# Reading a nanobody interface, mutation by mutation

The starting design is a 118-residue nanobody modelled against glutathione S-transferase 1-like from Haliotis. All structures and binding outcomes here are computed predictions, with no experiment behind them.

Target: MASYSLLYFNGRGRAEIIRLLFTLKGQDFEDKRVTHETWPAEKPKTPFGQMPVLTIDGKVYTESLAIAKFLAKEFGFYGSTNQEEYEIDQITGMCNDLFTEMVREFFEQDKERKANMTQNLKEKTKPRFVGNLEKILSAKGKGYCIGETLSLGDLVLYDTLDGRVADDIIDKYPNVKAVMNNVRSNDRIKAYLAARVPTPM

Starting design: EVQLLESGGGEVQPGGSLRLSCAASGFTFSKDSLHWYRQAPGKQREWVSTIMSEGLTFYAESVKGRFTISRDNAKNTLYLQMSSLRAEDTAVYYCARQDTKNPTNIVWGQGTLVTVKP

Computed backbone of the complex, before any changes:
């Protein structure tokens, strides 16, 4: 039995996709969390001074999306054809682009620049992003990124939108909403979400 | 041993202001990040704001520009200045601290009720 240990802040951030993959698989792992205040002591122990870090039987893995892809393939959540892998990677890349912009806004310290970033995300970027997701998903018509079962693409889409894009935007797009609902309704995910305490980012 | 006690809640008209306080004890206040959460009737508890030990502040989208988090390390007190209050701000407000040994263990205050009259 492999031993998994995930190290990140007490928050979703770039680690939540990894937690969702473990959860969907039903794979136990050590969910190690640091605070902003304890991170400086832990940082030198990490390979690149960054988190998340996943340790599997003593071997260290970095880069959240590389870890997510590795686990999705290991757990059978990555599809089985080059086309299916592309479709997952397309969604993942689009979601990562939005998430990167949301992180930049979240940590912006100049009040005026931050206010401008916030308004642009709300009025332009988020509505356009969800609309583009809907175009992709509506061509498939099944409420999943690939096939008829949950995969990495569904989890990334869910985590990117959940609590970060307003419900009134999501509600306009039935295929995006269907993916969100399929993730929420999985028994393991549902139990995980019910126990999860909301955190910044 | 860690204790957080909120105060300053009450009833207010739309557009009004309130200042919430959270008196803290049992930890090194000046070295910790501190948080405000709220829970409206029938809804899940939601994050409102964070202030880090070095003074960086973060706000939920729903409160940006209207709420200001601050701290007074000499008094071991966390504040939330709320202005331009709306009906949707009606909730029980909690201050919170993450346990540094087990960060998923969050210490909560008892809460203070804010009611914005319709």

Numbering runs sequentially along each chain, not by an antibody scheme. The binder's CDR1 meets target Glu37, its CDR2 reaches from target His36 to the helical pair Phe106 and Phe107, and its CDR3 lies against target Asn10 and Arg33 through Thr35. The framework also takes part, covering the target loop from Val197 to Pro200 and forming a salt bridge to target Glu105. This design is the current lead until a candidate outranks it.

## 1. Lys31Arg

Here Lys31Arg is examined, and predicted binding is essentially unaffected. Lysine and arginine both merely graze target Glu37 from this CDR1 position, so neither positive side chain makes a salt bridge. The current lead stays.

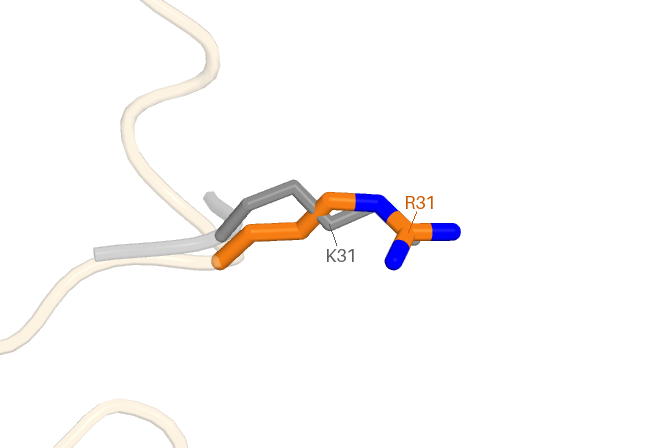
Lys31Arg is shown with the old side chain gray and the new one orange; target residues, blue in close-ups, are too distant to appear here. Only one of the repeated predictions is pictured each time, with dashes for its possible hydrogen bonds; the text counts only contacts that most of the models share.

## 2. Glu54Ser

It seems that Glu54Ser is inconsequential for predicted binding. In CDR2, Glu54 rests against target His36 and hydrogen-bonds to it, whereas the shorter serine makes no lasting contact. That interaction appears dispensable, but with nothing gained, glutamate remains.

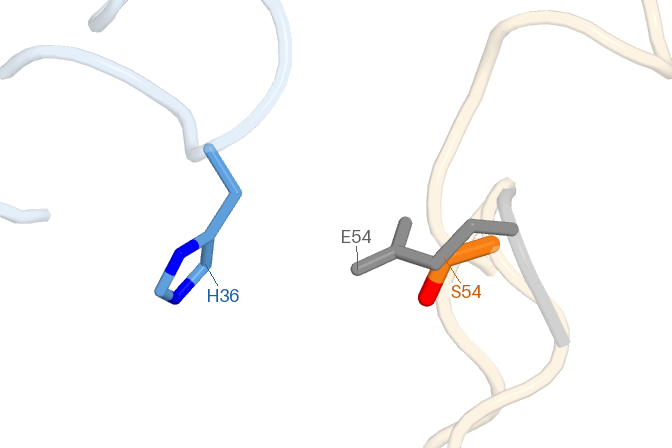
Glu54Ser is shown beside target His36.

## 3. Leu56Tyr and Thr104Gly

Next to the current lead, the candidate with Leu56Tyr and Thr104Gly is predicted to bind about equally well. In CDR2, tyrosine leans on target Gln109 as leucine does. In CDR3, glycine trades threonine's packing against target Arg33 for glancing contact with Arg33 and Asn10, while binder Pro103 loses its packing against Asn10. The individual effects cannot be separated, and neither mutation is kept.

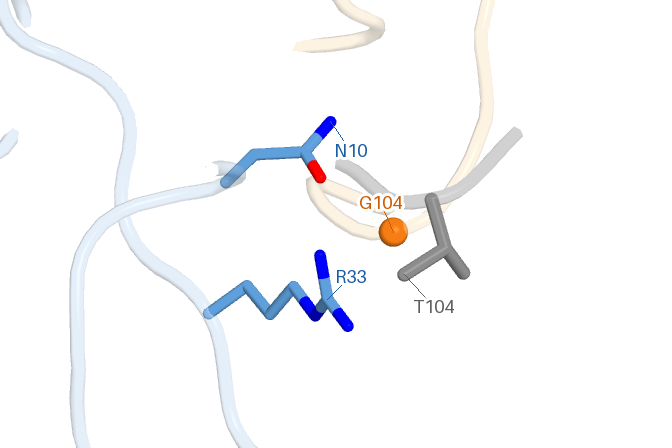
Thr104Gly is shown with target Asn10 and Arg33.

## 4. Thr50Asn

If the binder takes on Thr50Asn, its engagement with the target is expected to be impaired. Thr50 in CDR2 only brushes target Pro200, yet the candidate cannot be placed reliably on the target. So faint a contact does not explain the loss. Threonine stays.

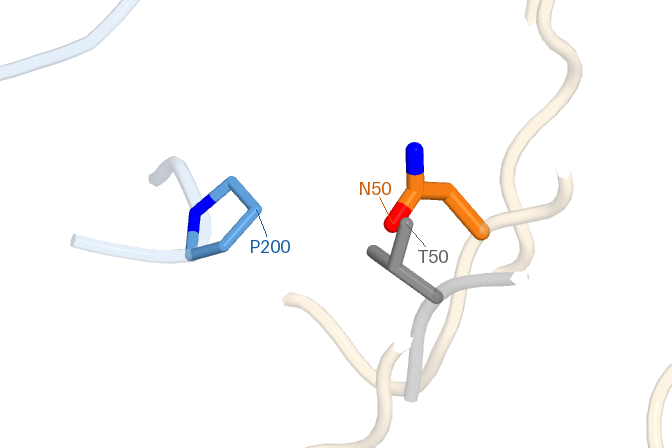
Thr50Asn is shown near target Pro200.

## 5. Pro103Gln

According to the prediction, Pro103Gln makes the binder worse at holding the target. Pro103 in CDR3 nestles against target Asn10, Arg33, Val34 and Thr35, with a backbone hydrogen bond to Asn10. With glutamine, no dependable binding arrangement emerges. Proline's ring restricts the backbone and probably shapes the loop for this surface. It is retained.

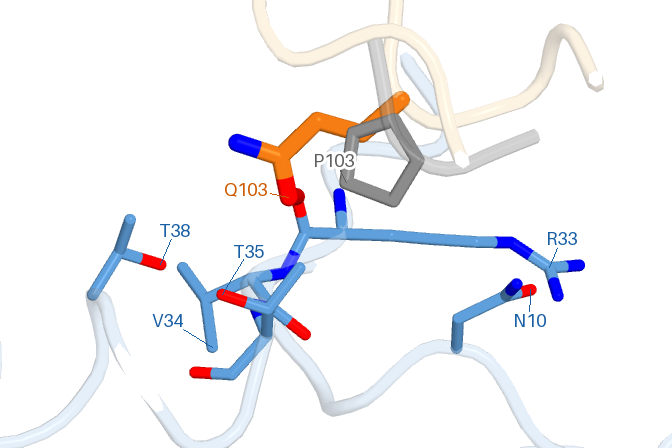
Pro103Gln is shown with target Asn10, Arg33, Val34, Thr35 and Thr38.

## 6. Thr100Val

Here Thr100Val is examined, and predicted binding is diminished. Thr100 in CDR3 lightly touches target Thr35 and Thr38, while the valine candidate's placement is uncertain. Valine is similar in size but lacks the hydroxyl, so polarity may matter here, although the contacts do not show why. The mutation is dropped.

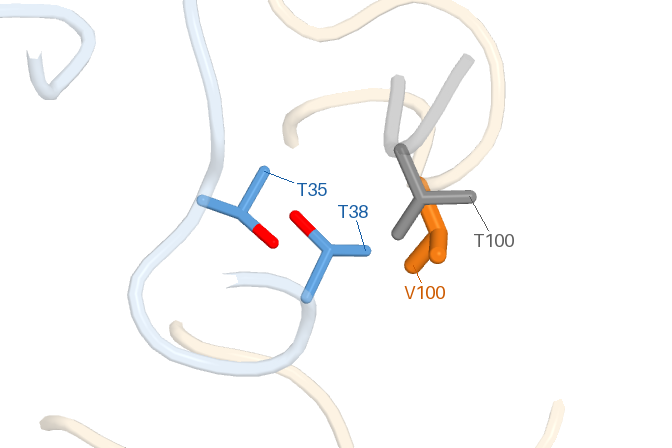
Thr100Val is shown beside target Thr35 and Thr38.

## 7. Lys31Ser

Placed in the current lead, Lys31Ser seems to make little difference to predicted binding. Serine skims target Glu37 just as lysine does, and binder Gln98 gains contact with target Thr35. A positive charge at position 31 appears unnecessary. The current lead is unchanged.

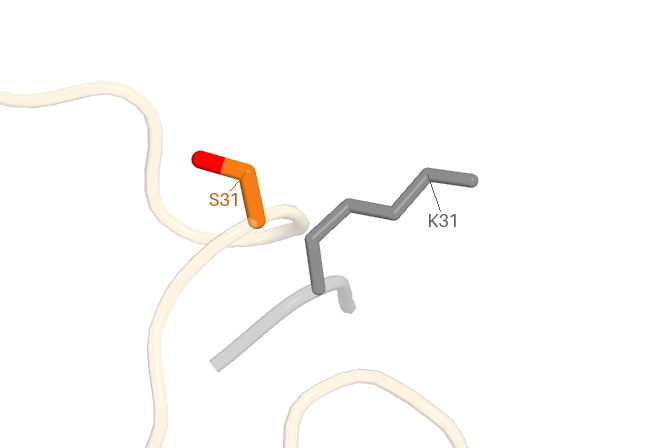
Lys31Ser is shown with no target residue near enough to draw.

## 8. Asp32Ile and Ser33Gly

Compared with the current lead, the candidate carrying Asp32Ile and Ser33Gly binds about as well in the model. In CDR1, isoleucine removes a negative charge near target Glu37. Glycine keeps the backbone hydrogen bond to Glu37 but gives up the one from serine's side chain. A gain and a loss may be cancelling, though neither is isolated. The pair is not carried forward.

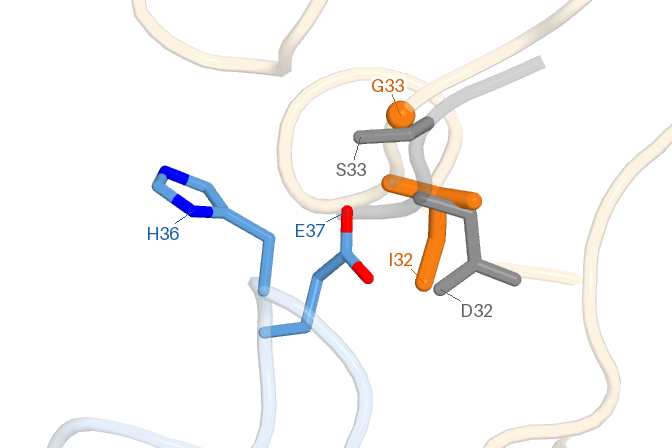
Asp32Ile and Ser33Gly are shown with target His36 and Glu37.

## 9. Ser33Arg

If the binder takes on Ser33Arg, its hold on the target is predicted to weaken. Serine's hydrogen bonding to target Glu37 gives way to a complex too uncertain to interpret. An opposite charge might look attractive here, but the tolerance of serine and glycine suggests that there is room only for a small residue. Serine stays.

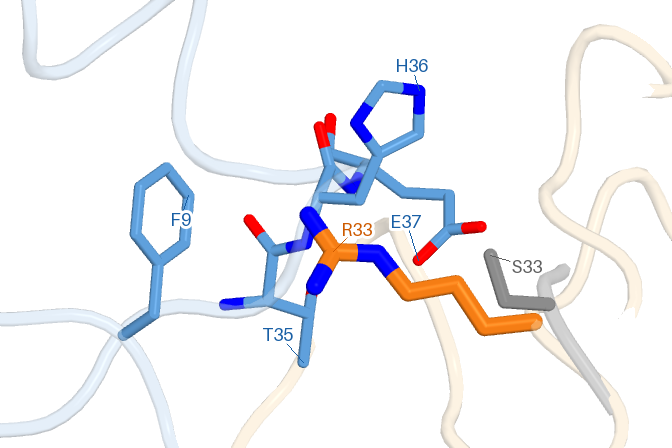
Ser33Arg is laid onto the earlier design's pose, beside target Phe9, Thr35, His36 and Glu37.

## 10. Phe58Val

According to the prediction, Phe58Val leaves the binder about as good at holding the target. Phe58 in CDR2 lies against target Phe106 and Phe107, while valine reaches only Phe106. Binder Leu56 picks up Phe107, which may compensate, and binder Thr104 loses its packing against target Arg33. The current lead keeps phenylalanine.

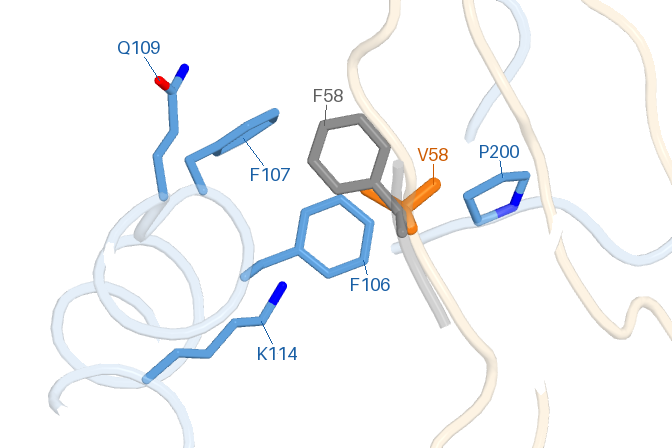
Phe58Val is shown with target Phe106, Phe107, Gln109, Lys114 and Pro200.

## 11. Phe58Glu

Here Phe58Glu is examined, and computed binding is diminished. The ring that meets target Phe106 and Phe107 is gone, and the candidate finds no convincing seat. Unlike valine, glutamate brings a charge to a hydrophobic patch, where shedding its water is probably costly. It is set aside.

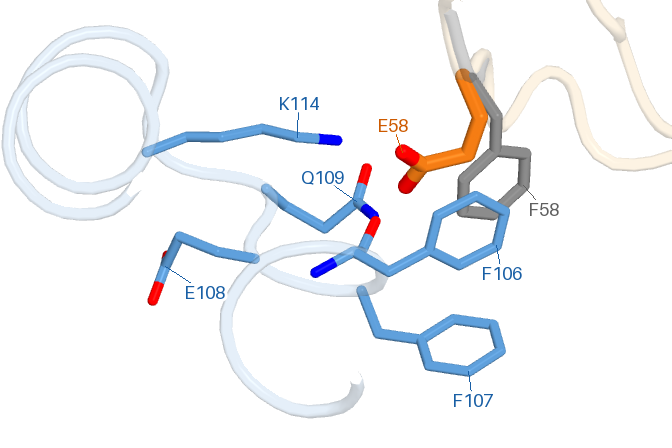
Phe58Glu is laid onto the earlier design's pose, near target Phe106, Phe107, Glu108, Gln109 and Lys114.

## 12. Gln98Glu

It seems that Gln98Glu is favorable to predicted binding. Gln98 in CDR3 simply rests against target Asn10. Glutamate keeps that contact, adds a hydrogen bond to Asn10 and also meets target Thr35. The two side chains are nearly the same shape, so the gain plausibly comes from the carboxylate being a stronger hydrogen-bond acceptor. This candidate becomes the current lead.

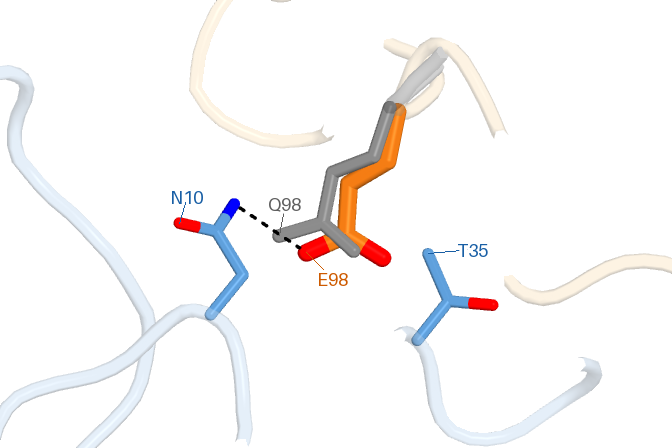
Gln98Glu is shown with target Asn10 and Thr35.

## 13. Met52Trp

Next to the current lead, the Met52Trp candidate is predicted to bind far better. Methionine in CDR2 contacts target His36 alone, whereas tryptophan spans His36 and Phe107. Binder Thr100 also settles against target Thr38. The broad, rigid indole ring likely helps by bridging the target's loop and its aromatic helical patch. Trp52 joins Glu98 in the current lead.

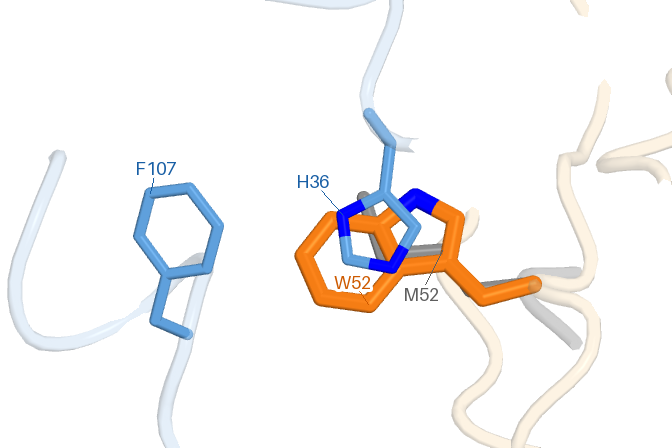
Met52Trp is shown with target His36 and Phe107.

## 14. Phe58Met

If the binder takes on Phe58Met, its engagement is expected to be severely impaired. Methionine keeps contact with target Phe106 but loses Phe107, and binder Trp52 loses Phe107 too. Valine's milder result comes from a design with Met52, where binder Leu56 takes over that contact. Phe58 may therefore matter more alongside Trp52, and it stays.

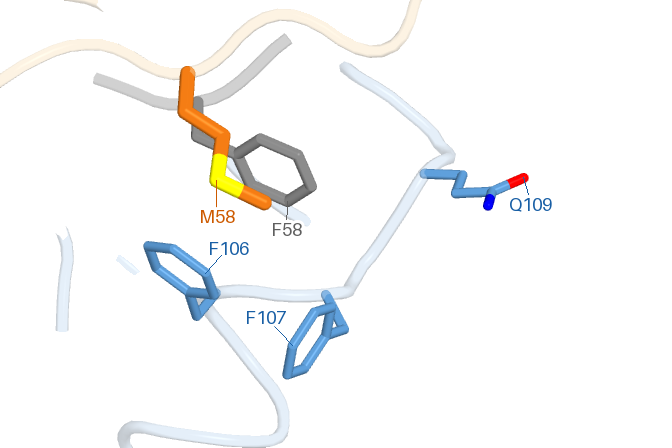
Phe58Met is shown with target Phe106, Phe107 and Gln109.

## 15. Glu54Tyr

According to the prediction, Glu54Tyr makes the binder worse at holding the target. Tyrosine forfeits the hydrogen bond to target His36 and only grazes that residue, while binder Thr100 loses its packing against target Thr38. Since serine gives up the same bond without penalty in an earlier design, tyrosine's bulk is the likelier problem. Glu54 remains.

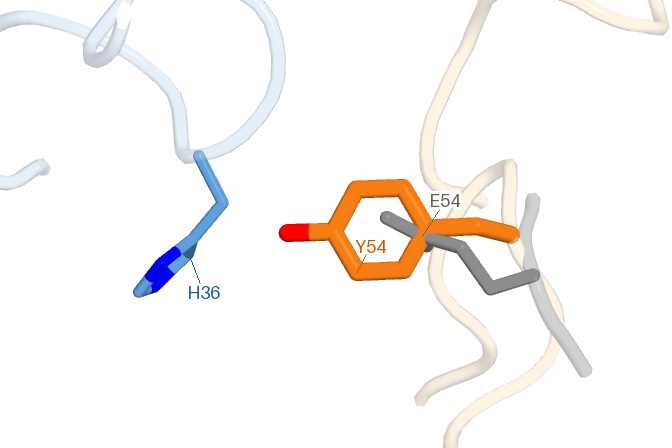
Glu54Tyr is shown beside target His36.

## 16. Lys31Glu and Asp32His

Here Lys31Glu and Asp32His are examined together, and predicted binding is enhanced. Both CDR1 positions only brush target Glu37, before and after. Elsewhere, binder Ser53 gains a hydrogen bond to Glu37, and two close approaches of negative charges disappear: binder Glu61 with target Glu105, and binder Glu98 with target Glu37. The benefit thus looks indirect, and neither mutation can be credited alone. Both enter the current lead.

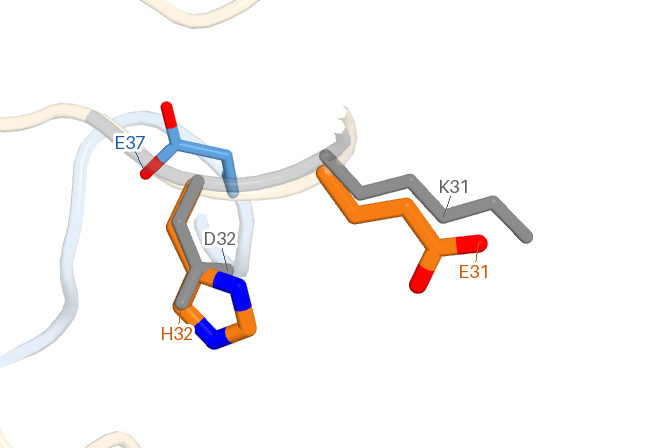
Lys31Glu and Asp32His are shown near target Glu37.

## 17. Pro103Tyr

Placed in the current lead, Pro103Tyr seems strongly unfavorable to predicted binding. Tyrosine still lies against target Arg33 and Val34 but loses Thr35 and Asn10, including the backbone hydrogen bond. A contact gained between binder Trp108 and target Val197 does not make up for this. As with glutamine, the loop probably misses proline's compact, constrained shape, so proline stays.

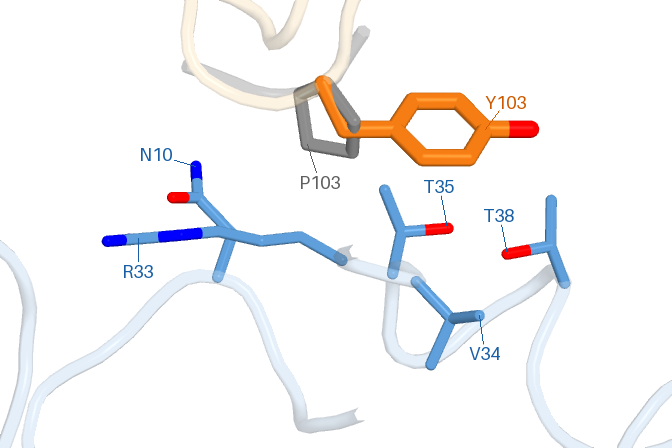
Pro103Tyr is shown with target Asn10, Arg33, Val34, Thr35 and Thr38.

## The best design and what the target wants

Candidate 16 ranks highest, with predicted binding far better than the start and a confidently modelled interface. It carries Lys31Glu, Asp32His, Met52Trp and Gln98Glu.

Final design: EVQLLESGGGEVQPGGSLRLSCAASGFTFSEHSLHWYRQAPGKQREWVSTIWSEGLTFYAESVKGRFTISRDNAKNTLYLQMSSLRAEDTAVYYCAREDTKNPTNIVWGQGTLVTVKP

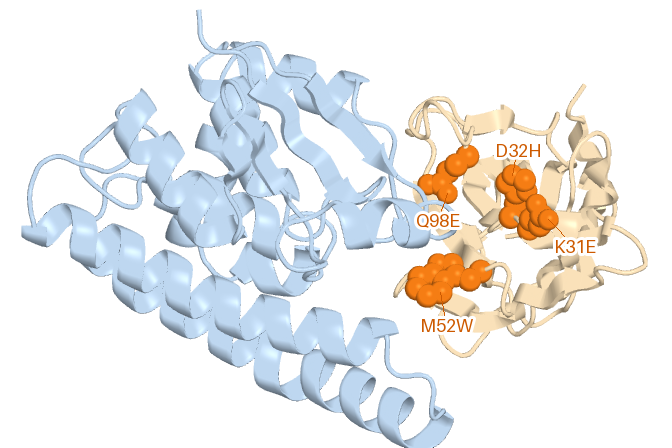
The whole final complex shows the target in pale blue and the binder in pale orange, with side chains that differ from the start as orange spheres.

The predictions favor aromatic residues at binder positions 52 and 58, with tryptophan spanning target His36 and Phe107 and phenylalanine covering Phe106 and Phe107. In CDR3 they favor Glu98 and Pro103, both hydrogen-bonded to target Asn10. Target Glu37 is best met by small hydrogen-bonding residues, binder Ser33 and Ser53, with Glu31 and His32 preferred as a pair nearby. Framework Tyr37 and Trp47 cover target Pro198 through Pro200, and binder Lys64 pairs with target Glu105, although no candidate tests these contacts.

The predictions disfavor arginine at binder position 33, tyrosine at 54, glutamate or methionine at 58, and glutamine or tyrosine at 103. They also favor keeping binder Thr50 and Thr100, where even modest substitutions cost more than their light contacts would suggest.